An arginine on one helix of the target stood out in this site, with an aromatic ring of the starting nanobody against it and acidic side chains pairing with its charge. The target was the 14.7 kDa ribonuclease H-like protein from Archaea, possibly just one domain of it. All structures and binding effects here, however plausible, were computed rather than measured.

Target sequence: MLNVHIDGASRGNPGLSAIGIIIMKDDKVIKEHGEFIGVKTNNQAEYEALRRALEICSDLDREVNILSDSELLINQRNLKYRIRSQELKILSRQIAALEKNYDKITYKHVPRSKNRRADYLANKALDEYQRSNQFEYIDPN

Starting nanobody: QVQLQESGGGLVQAGGSLRLSCAASGSISDLRIMTWYRQAPGKQREWVATMFEDGDLEYASSVEGRFTLSRDNAKNTVYLQMNSLKPEDTAVYYCNLLQLGEQYWGQGTQVTVSS

The two are predicted to dock like this:
Amino acid sequence: MLNVHIDGASRGNPGLSAIGIIIMKDDKVIKEHGEFIGVKTNNQAEYEALRRALEICSDLDREVNILSDSELLINQRNLKYRIRSQELKILSRQIAALEKNYDKITYKHVPRSKNRRADYLANKALDEYQRSNQFEYIDPN
Amino acid sequence: QVQLQESGGGLVQAGGSLRLSCAASGSISDLRIMTWYRQAPGKQREWVATMFEDGDLEYASSVEGRFTLSRDNAKNTVYLQMNSLKPEDTAVYYCNLLQLGEQYWGQGTQVTVSS
């Protein structure tokens, strides 16, 4: 079984967004992933982190425990909250299609203090994007 | 608390039909997802069809056009109508219910399609 920490980070709501994913097995990190995902809301970024994590993990294990500091994501995946946003419904259906490939998926909320590595990967991806798209103006004269 | 009971399996000739039932008992939430899976001997469990919490339906491509989901909310029962059955539909069929962060599985019902 994999223990997978996910985080979506957004600088503004909506704003420049990235995801961070830490995949662990037997208390060892087996994969880390950070990815810029364009302009998203906070909740869209959290859902994109989940979608990407399920894509990556589908070749690794059929049993996965998803850990997130987003109460909305976790409670919506566990059917404790309804999904009212059409954008999140679309993402939810994409996630449901990916879930079909797994024998077991669990969704657990964790405090932000327990999700720092996924947060770091998301922010690193944002920093790298912004650095690459920042031009230092140099006066030719 | 929540129990699922599948029924309606059996032996049928190719081209025939069966209707599977999945009856849920206990404390059943309006916000639930019900899914049919199947597993043939020596193979991985395969998704067949899903009824989402808003009533939307999805089917695996291998059964699309032949299988139909329906629901009787008064009985907390989901049905899988299986038409134009083929030998490759032979499997144990399982019902799954997701609600309130918990998944529940039925015991399975055997479907055997002879050529």
């Amino acid at each position: 079984m994999l223990n997978v920490h996910i985080d979506g980070a957004s600088r503004g709501n909506p704003g420049l967004s990235a995801i961070g994913i830490i995949i662990m097995k037997d208390d060892k990190v087996i994969k880390e992933h950070g990815e810029f995902i364009g302009v998203k809301t906070n909740n869209q970024a959290e859902y994109e982190a989940l979608r990407r994590a399920l894509e990556i993990c589908s070749d690794l294990d059929r049993e996965v425990n998803i850990l997130s500091d987003s109460e909305l994501l976790i409670n919506q995946r566990n059917l404790k909250y309804r999904i009212r946003s059409q954008e999140l419904k679309i993402l939810s259906r994409q996630i449901a299609a990916l879930e079909k490939n797994y024998d077991k998926i669990t969704y657990k909320h964790v405090p932000r203090s327990k999700n720092r590595r996924a947060d770091y990967l998301a922010n690193k991806a944002l920093d790298e994007y912004q650095r690459s798209n920042q031009f230092e103006y140099i006066d030719p004269n | 608390q929540v129990q699922l009971q599948e029924s309606g399996g059996g032996l049928v000739q190719a081209g025939g039909s069966l209707r599977l039932s999945c009856a849920a008992s206990g404390s059943i939430s309006d916000l639930r997802i019900m899914t049919w899976y199947r597993q043939a001997p020596g193979k991985q469990r395969e998704w067949v069809a899903t009824m989402f919490e808003d009533g939307d339906l999805e089917y695996a491509s291998s059964v699309e056009g032949r299988f139909t989901l329906s629901r009787d909310n008064a009985k907390n029962t989901v049905y899988l109508q299986m038409n134009s059955l083929k030998p490759e539909d032979t499997a144990v069929y399982y019902c799954n219910l997701l609600q309130l962060g918990e998944q529940y599985w039925g015991q399975g019902t055997q479907v055997t399609v002879s050529s």

Numbering is sequential along each chain, not by an antibody scheme, and all substitutions were in the binder. The arginine was target Arg93, met by Phe52, Asp54 and Asp56 of CDR2. CDR1 lay against target Leu79 and Arg82, and the CDR3 backbone hydrogen-bonded to target Asn78. Framework residues reached target Arg62, Lys100 and Asp103.

## Mutant 1

In CDR1, p.Asp30Arg was predicted to destabilize the complex. Asp30 had only grazed target Arg82, and the mutant could not be placed reliably. A positive charge beside that arginine may have been repelled. The starting design was kept.

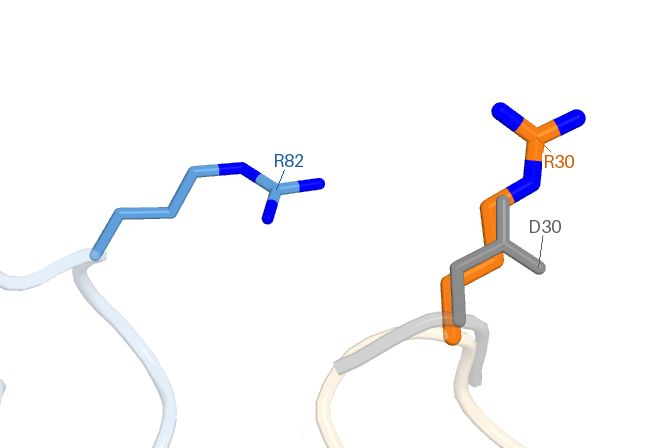
Binder p.Asp30Arg near target Arg82, with the old side chain gray, the new one orange and target residues blue. These views use one predicted model apiece and draw its polar contacts as dashes; the text counts only contacts that most of the models share.

## Mutant 2

Together, p.Arg32Tyr/p.Asp54Glu/p.Glu58Trp were expected to enhance affinity greatly. In CDR1, Tyr32 brushed target Leu79, as the arginine had. In CDR2, Glu54 gave up the aspartate's salt bridge to target Arg93, only skimming that residue and Arg82. Trp58 traded a salt bridge with target Lys100 for packing against Arg93, Ala96 and Ala97. Elsewhere, binder Asp30 and Glu53 gained salt bridges to target Arg82 and Arg93, respectively.

Small alanines leave room on a helix for a broad ring, so Trp58 was a plausible contributor, though its effect was not isolated. All three substitutions were carried forward.

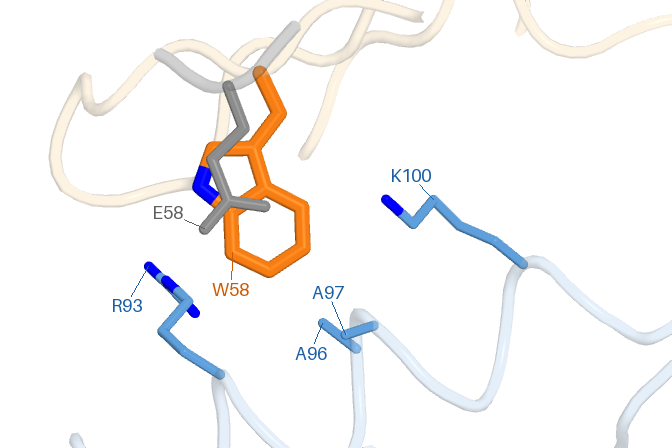
Binder p.Glu58Trp with target Arg93, Ala96, Ala97 and Lys100.

## Mutant 3

The CDR2 substitution p.Phe52Leu was predicted to be very harmful. Phe52 had rested against target Arg93 and Ala96, whereas leucine scarcely reached Ala96, and the salt bridge from binder Glu53 to Arg93 disappeared. The flat ring probably supported the arginine in a way that a smaller, branched side chain could not.

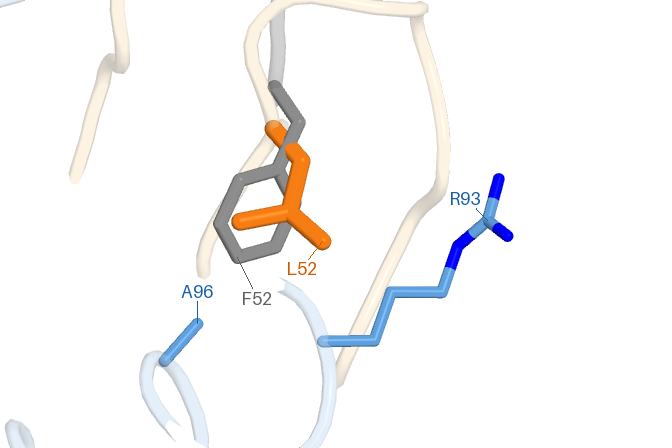
Binder p.Phe52Leu with target Arg93 and Ala96.

## Mutant 4

With p.Leu100Ile in CDR3, affinity was expected to fall sharply. Leu100 had lain against target Lys80 while its backbone hydrogen-bonded to that of Asn78. No dependable arrangement emerged for the mutant. Isoleucine branches closer to the main chain, which may have disturbed this backbone pairing.

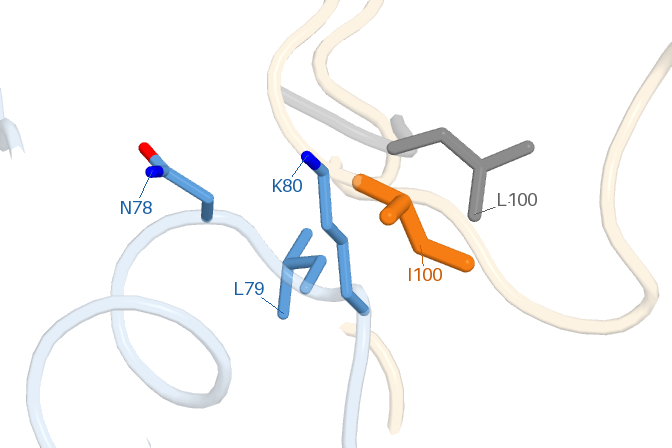
Binder p.Leu100Ile, overlaid on the earlier design's pose, with target Asn78, Leu79 and Lys80.

## Mutant 5

Next door, p.Gly101Gln was predicted to destabilize the complex severely. Gly101 had also shared a backbone hydrogen bond with target Asn78, and with glutamine the binding mode became uncertain. Glycine may have allowed a close approach or a backbone bend that a side chain hindered.

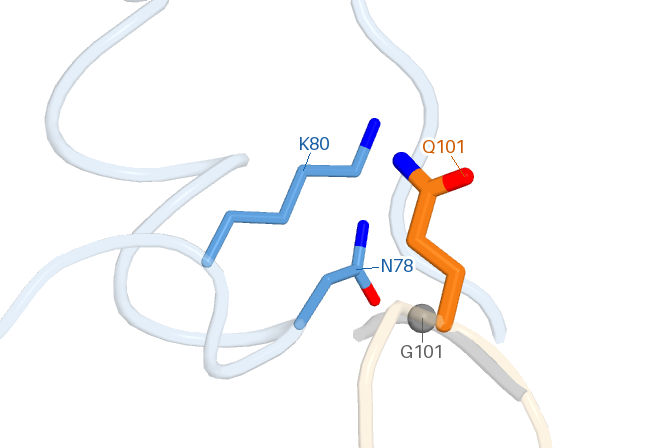
Binder p.Gly101Gln with target Asn78 and Lys80.

## Mutant 6

Back in CDR2, p.Phe52Trp was expected to reduce affinity markedly. The phenylalanine's packing against target Arg93 and Ala96 gave way to an unresolved placement of the binder. With leucine also disfavored, the position seemed to need a particular size and shape beyond simple hydrophobicity.

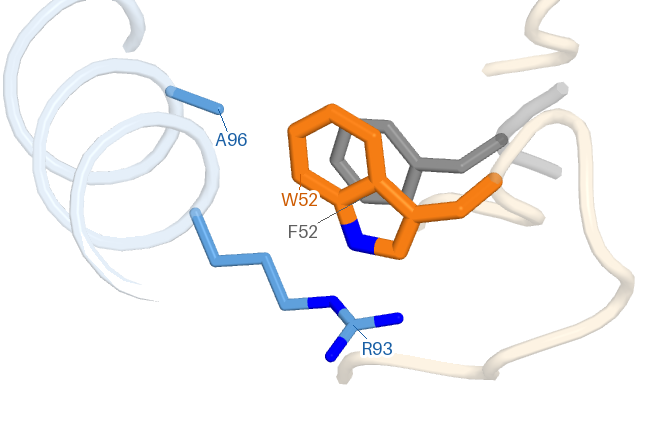
Binder p.Phe52Trp with target Arg93 and Ala96.

## Mutant 7

The combination p.Leu31Ile/p.Tyr32His/p.Leu100Ala was predicted to be highly harmful. Leu31 had leaned on target Arg82, Tyr32 had grazed Leu79, and Leu100 had engaged Asn78 and Lys80. The new contacts could not be read with confidence. Alanine probably forfeited the packing against Lys80, but the CDR1 substitutions could also have contributed.

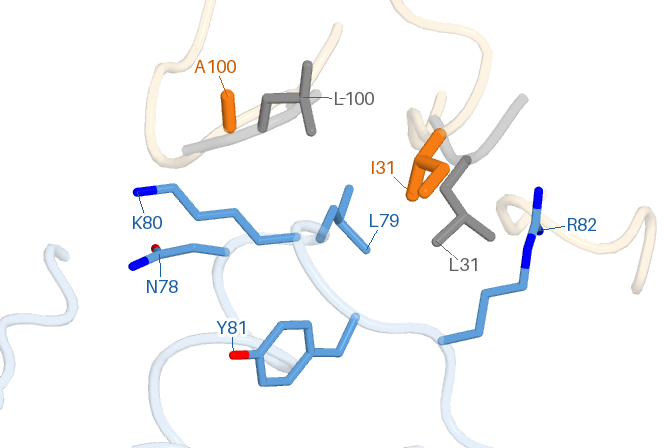
Binder p.Leu31Ile/p.Leu100Ala with the target stretch from Asn78 to Arg82.

## Mutant 8

A large reduction in affinity was expected from p.Phe52Arg/p.Glu54Arg/p.Gly101Gln. No trustworthy model of the complex resulted. The new arginines brought positive charge to positions that had faced target Arg93 and, for Glu54, Arg82 as well. Repulsion was plausible, although Gln101 alone had already produced a large predicted loss.

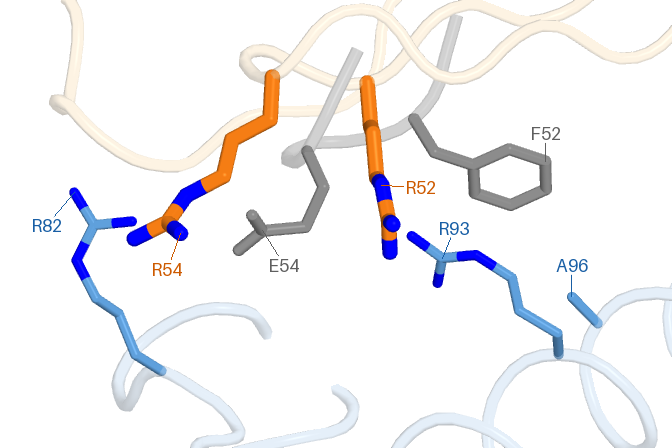
Binder p.Phe52Arg/p.Glu54Arg, overlaid on the earlier design's pose, with target Arg82, Arg93 and Ala96.

## Mutant 9

The reversion p.Glu54Asp was predicted to be harmless, leaving affinity about the same. Aspartate formed salt bridges with target Lys89 and Arg93, where glutamate had made only glancing contacts, but binder Asp30 lost its bridge to target Arg82. These effects may have cancelled. Mutant 2 remained the best design so far.

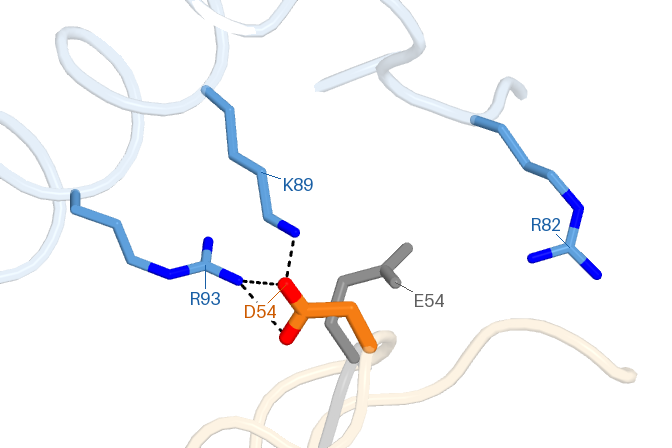
Binder p.Glu54Asp with target Arg82, Lys89 and Arg93.

## Mutant 10

The set p.Asp30Gln/p.Ile33Leu/p.Gly101Leu was predicted to destabilize the complex strongly. The original residues had supplied a salt bridge to target Arg82, packing against Leu79 and a backbone bond to Asn78, respectively. The mutant's position was indeterminate. The result fitted a need for glycine at binder position 101, without separating it from the lost charge or reshaped packing in CDR1.

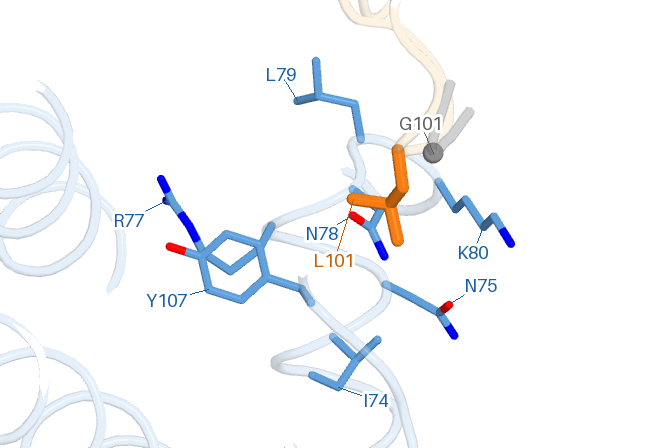
Binder p.Gly101Leu, overlaid on the earlier design's pose, with nearby target residues including Arg77, Asn78, Leu79 and Lys80.

## Mutant 11

Combining p.Ile33Val/p.Phe52Tyr/p.Glu53Tyr was expected to reduce affinity substantially. Ile33 and Glu53 had both nestled against target Leu79, while Phe52 and Glu53 had held Arg93. No convincing complex emerged. Valine shortened a hydrophobic contact, Tyr52 added a hydroxyl to a seemingly close fit, and Tyr53 removed a charge, so any of them could have mattered.

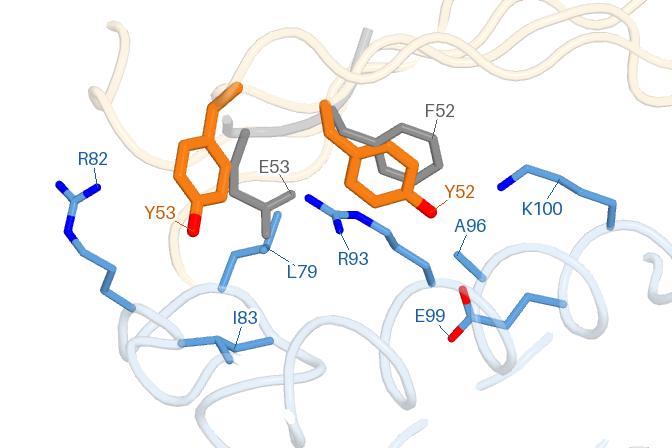
Binder p.Phe52Tyr/p.Glu53Tyr with surrounding target residues including Leu79, Arg82, Arg93 and Ala96.

## Mutant 12

On its own, p.Glu54Tyr was predicted to stabilize the complex. Where glutamate had skimmed target Arg82 and Arg93, tyrosine hydrogen-bonded to the backbone of Ile83 and lay against Lys89. A ring that can cover a lysine's hydrocarbon stem while offering a hydroxyl apparently suited this spot better than either acid, even though binder Asp30 lost its salt bridge to target Arg82. This became the best design so far.

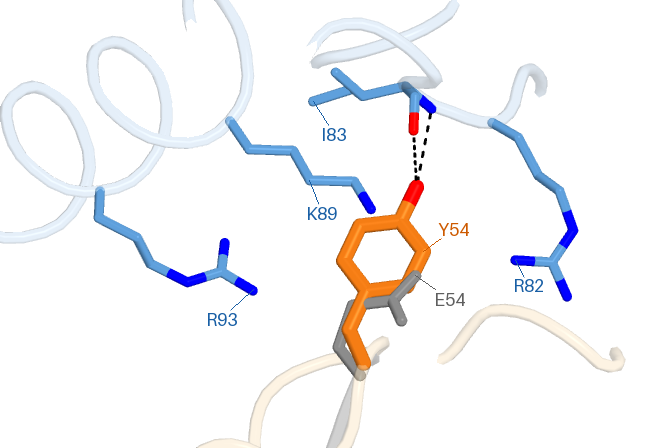
Binder p.Glu54Tyr with target Arg82, Ile83, Lys89 and Arg93.

## Mutant 13

For p.Leu31Asn/p.Glu53Asp/p.Tyr54Asp, the predicted effect was very harmful. Asn31 exchanged packing against target Leu79 and Arg82 for a hydrogen bond to the Leu79 backbone. The shorter Asp53 lost both the Leu79 contact and the salt bridge to Arg93. Asp54 paired with target Lys89 and Arg93 in place of the tyrosine's contacts. The new polar interactions seemingly could not repay the combined loss of packing and reach.

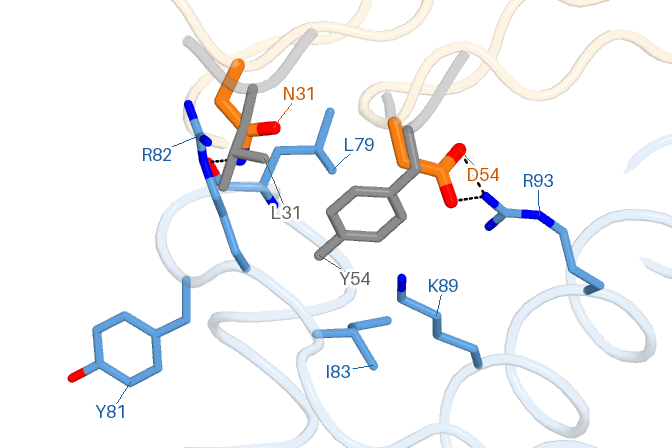
Binder p.Leu31Asn/p.Tyr54Asp with target residues including Leu79, Arg82, Ile83, Lys89 and Arg93.

## Mutant 14

Introducing p.Phe52His/p.Tyr54Leu/p.Leu100Asn was predicted to destabilize the complex greatly. The binder's placement was too uncertain to assign contacts. Leu54 lacked the hydroxyl to reach target Ile83, while His52 and Asn100 put polar groups where hydrophobic ones had met target Ala96 and Lys80. Their separate effects were unknown.

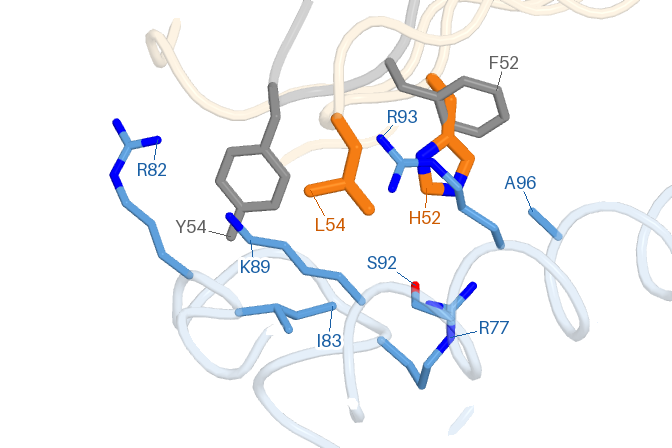
Binder p.Phe52His/p.Tyr54Leu with target residues including Ile83, Lys89, Arg93 and Ala96.

## Mutant 15

In CDR3, p.Leu98Arg was predicted to be helpful. Leucine had sat against target Leu79, whereas arginine reached a salt bridge with Glu99 and a hydrogen bond to the backbone of Arg77. These apparently outweighed the lost packing and the nearby positive charge of Arg77. The substitution was kept.

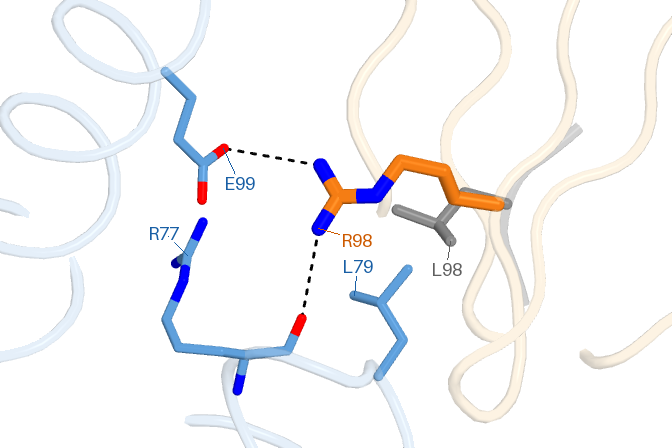
Binder p.Leu98Arg with target Arg77, Leu79 and Glu99.

## The resulting design

Mutant 15 was the best overall, carrying p.Arg32Tyr/p.Asp54Tyr/p.Glu58Trp/p.Leu98Arg relative to the start. Its predicted affinity was far higher, and its confidently modelled interface again included the salt bridge from binder Asp30 to target Arg82.

Final nanobody: QVQLQESGGGLVQAGGSLRLSCAASGSISDLYIMTWYRQAPGKQREWVATMFEYGDLWYASSVEGRFTLSRDNAKNTVYLQMNSLKPEDTAVYYCNLRQLGEQYWGQGTQVTVSS

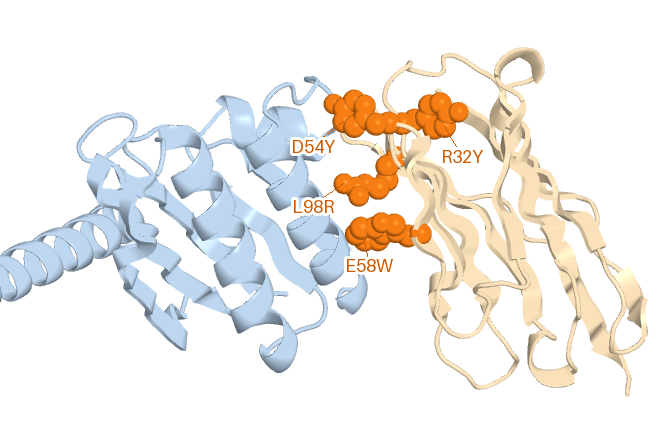
The whole final complex, with the target pale blue, the binder pale orange and side chains that differ from the start as orange spheres.

## What the target wanted

Along the target's Arg93 helix, the predictions favored aromatic side chains supported by acids. Binder Phe52 and Trp58 covered Arg93 and the nearby alanines, Glu53 and Asp56 paired with Arg93, and framework Trp47 lay against Lys100. At binder position 54, tyrosine was preferred to either acid.

Around target Leu79, they favored keeping hydrophobic Leu31 and Ile33, though these were only varied in combinations, with Asp30 facing target Arg82. In CDR3, they favored Leu100 and Gly101 for backbone pairing with target Asn78, and arginine at position 98, within reach of target Glu99.

The predictions argued against resizing binder Phe52, branching position 100 near the backbone, adding a side chain at 101, or placing a positive charge at 30 beside target Arg82.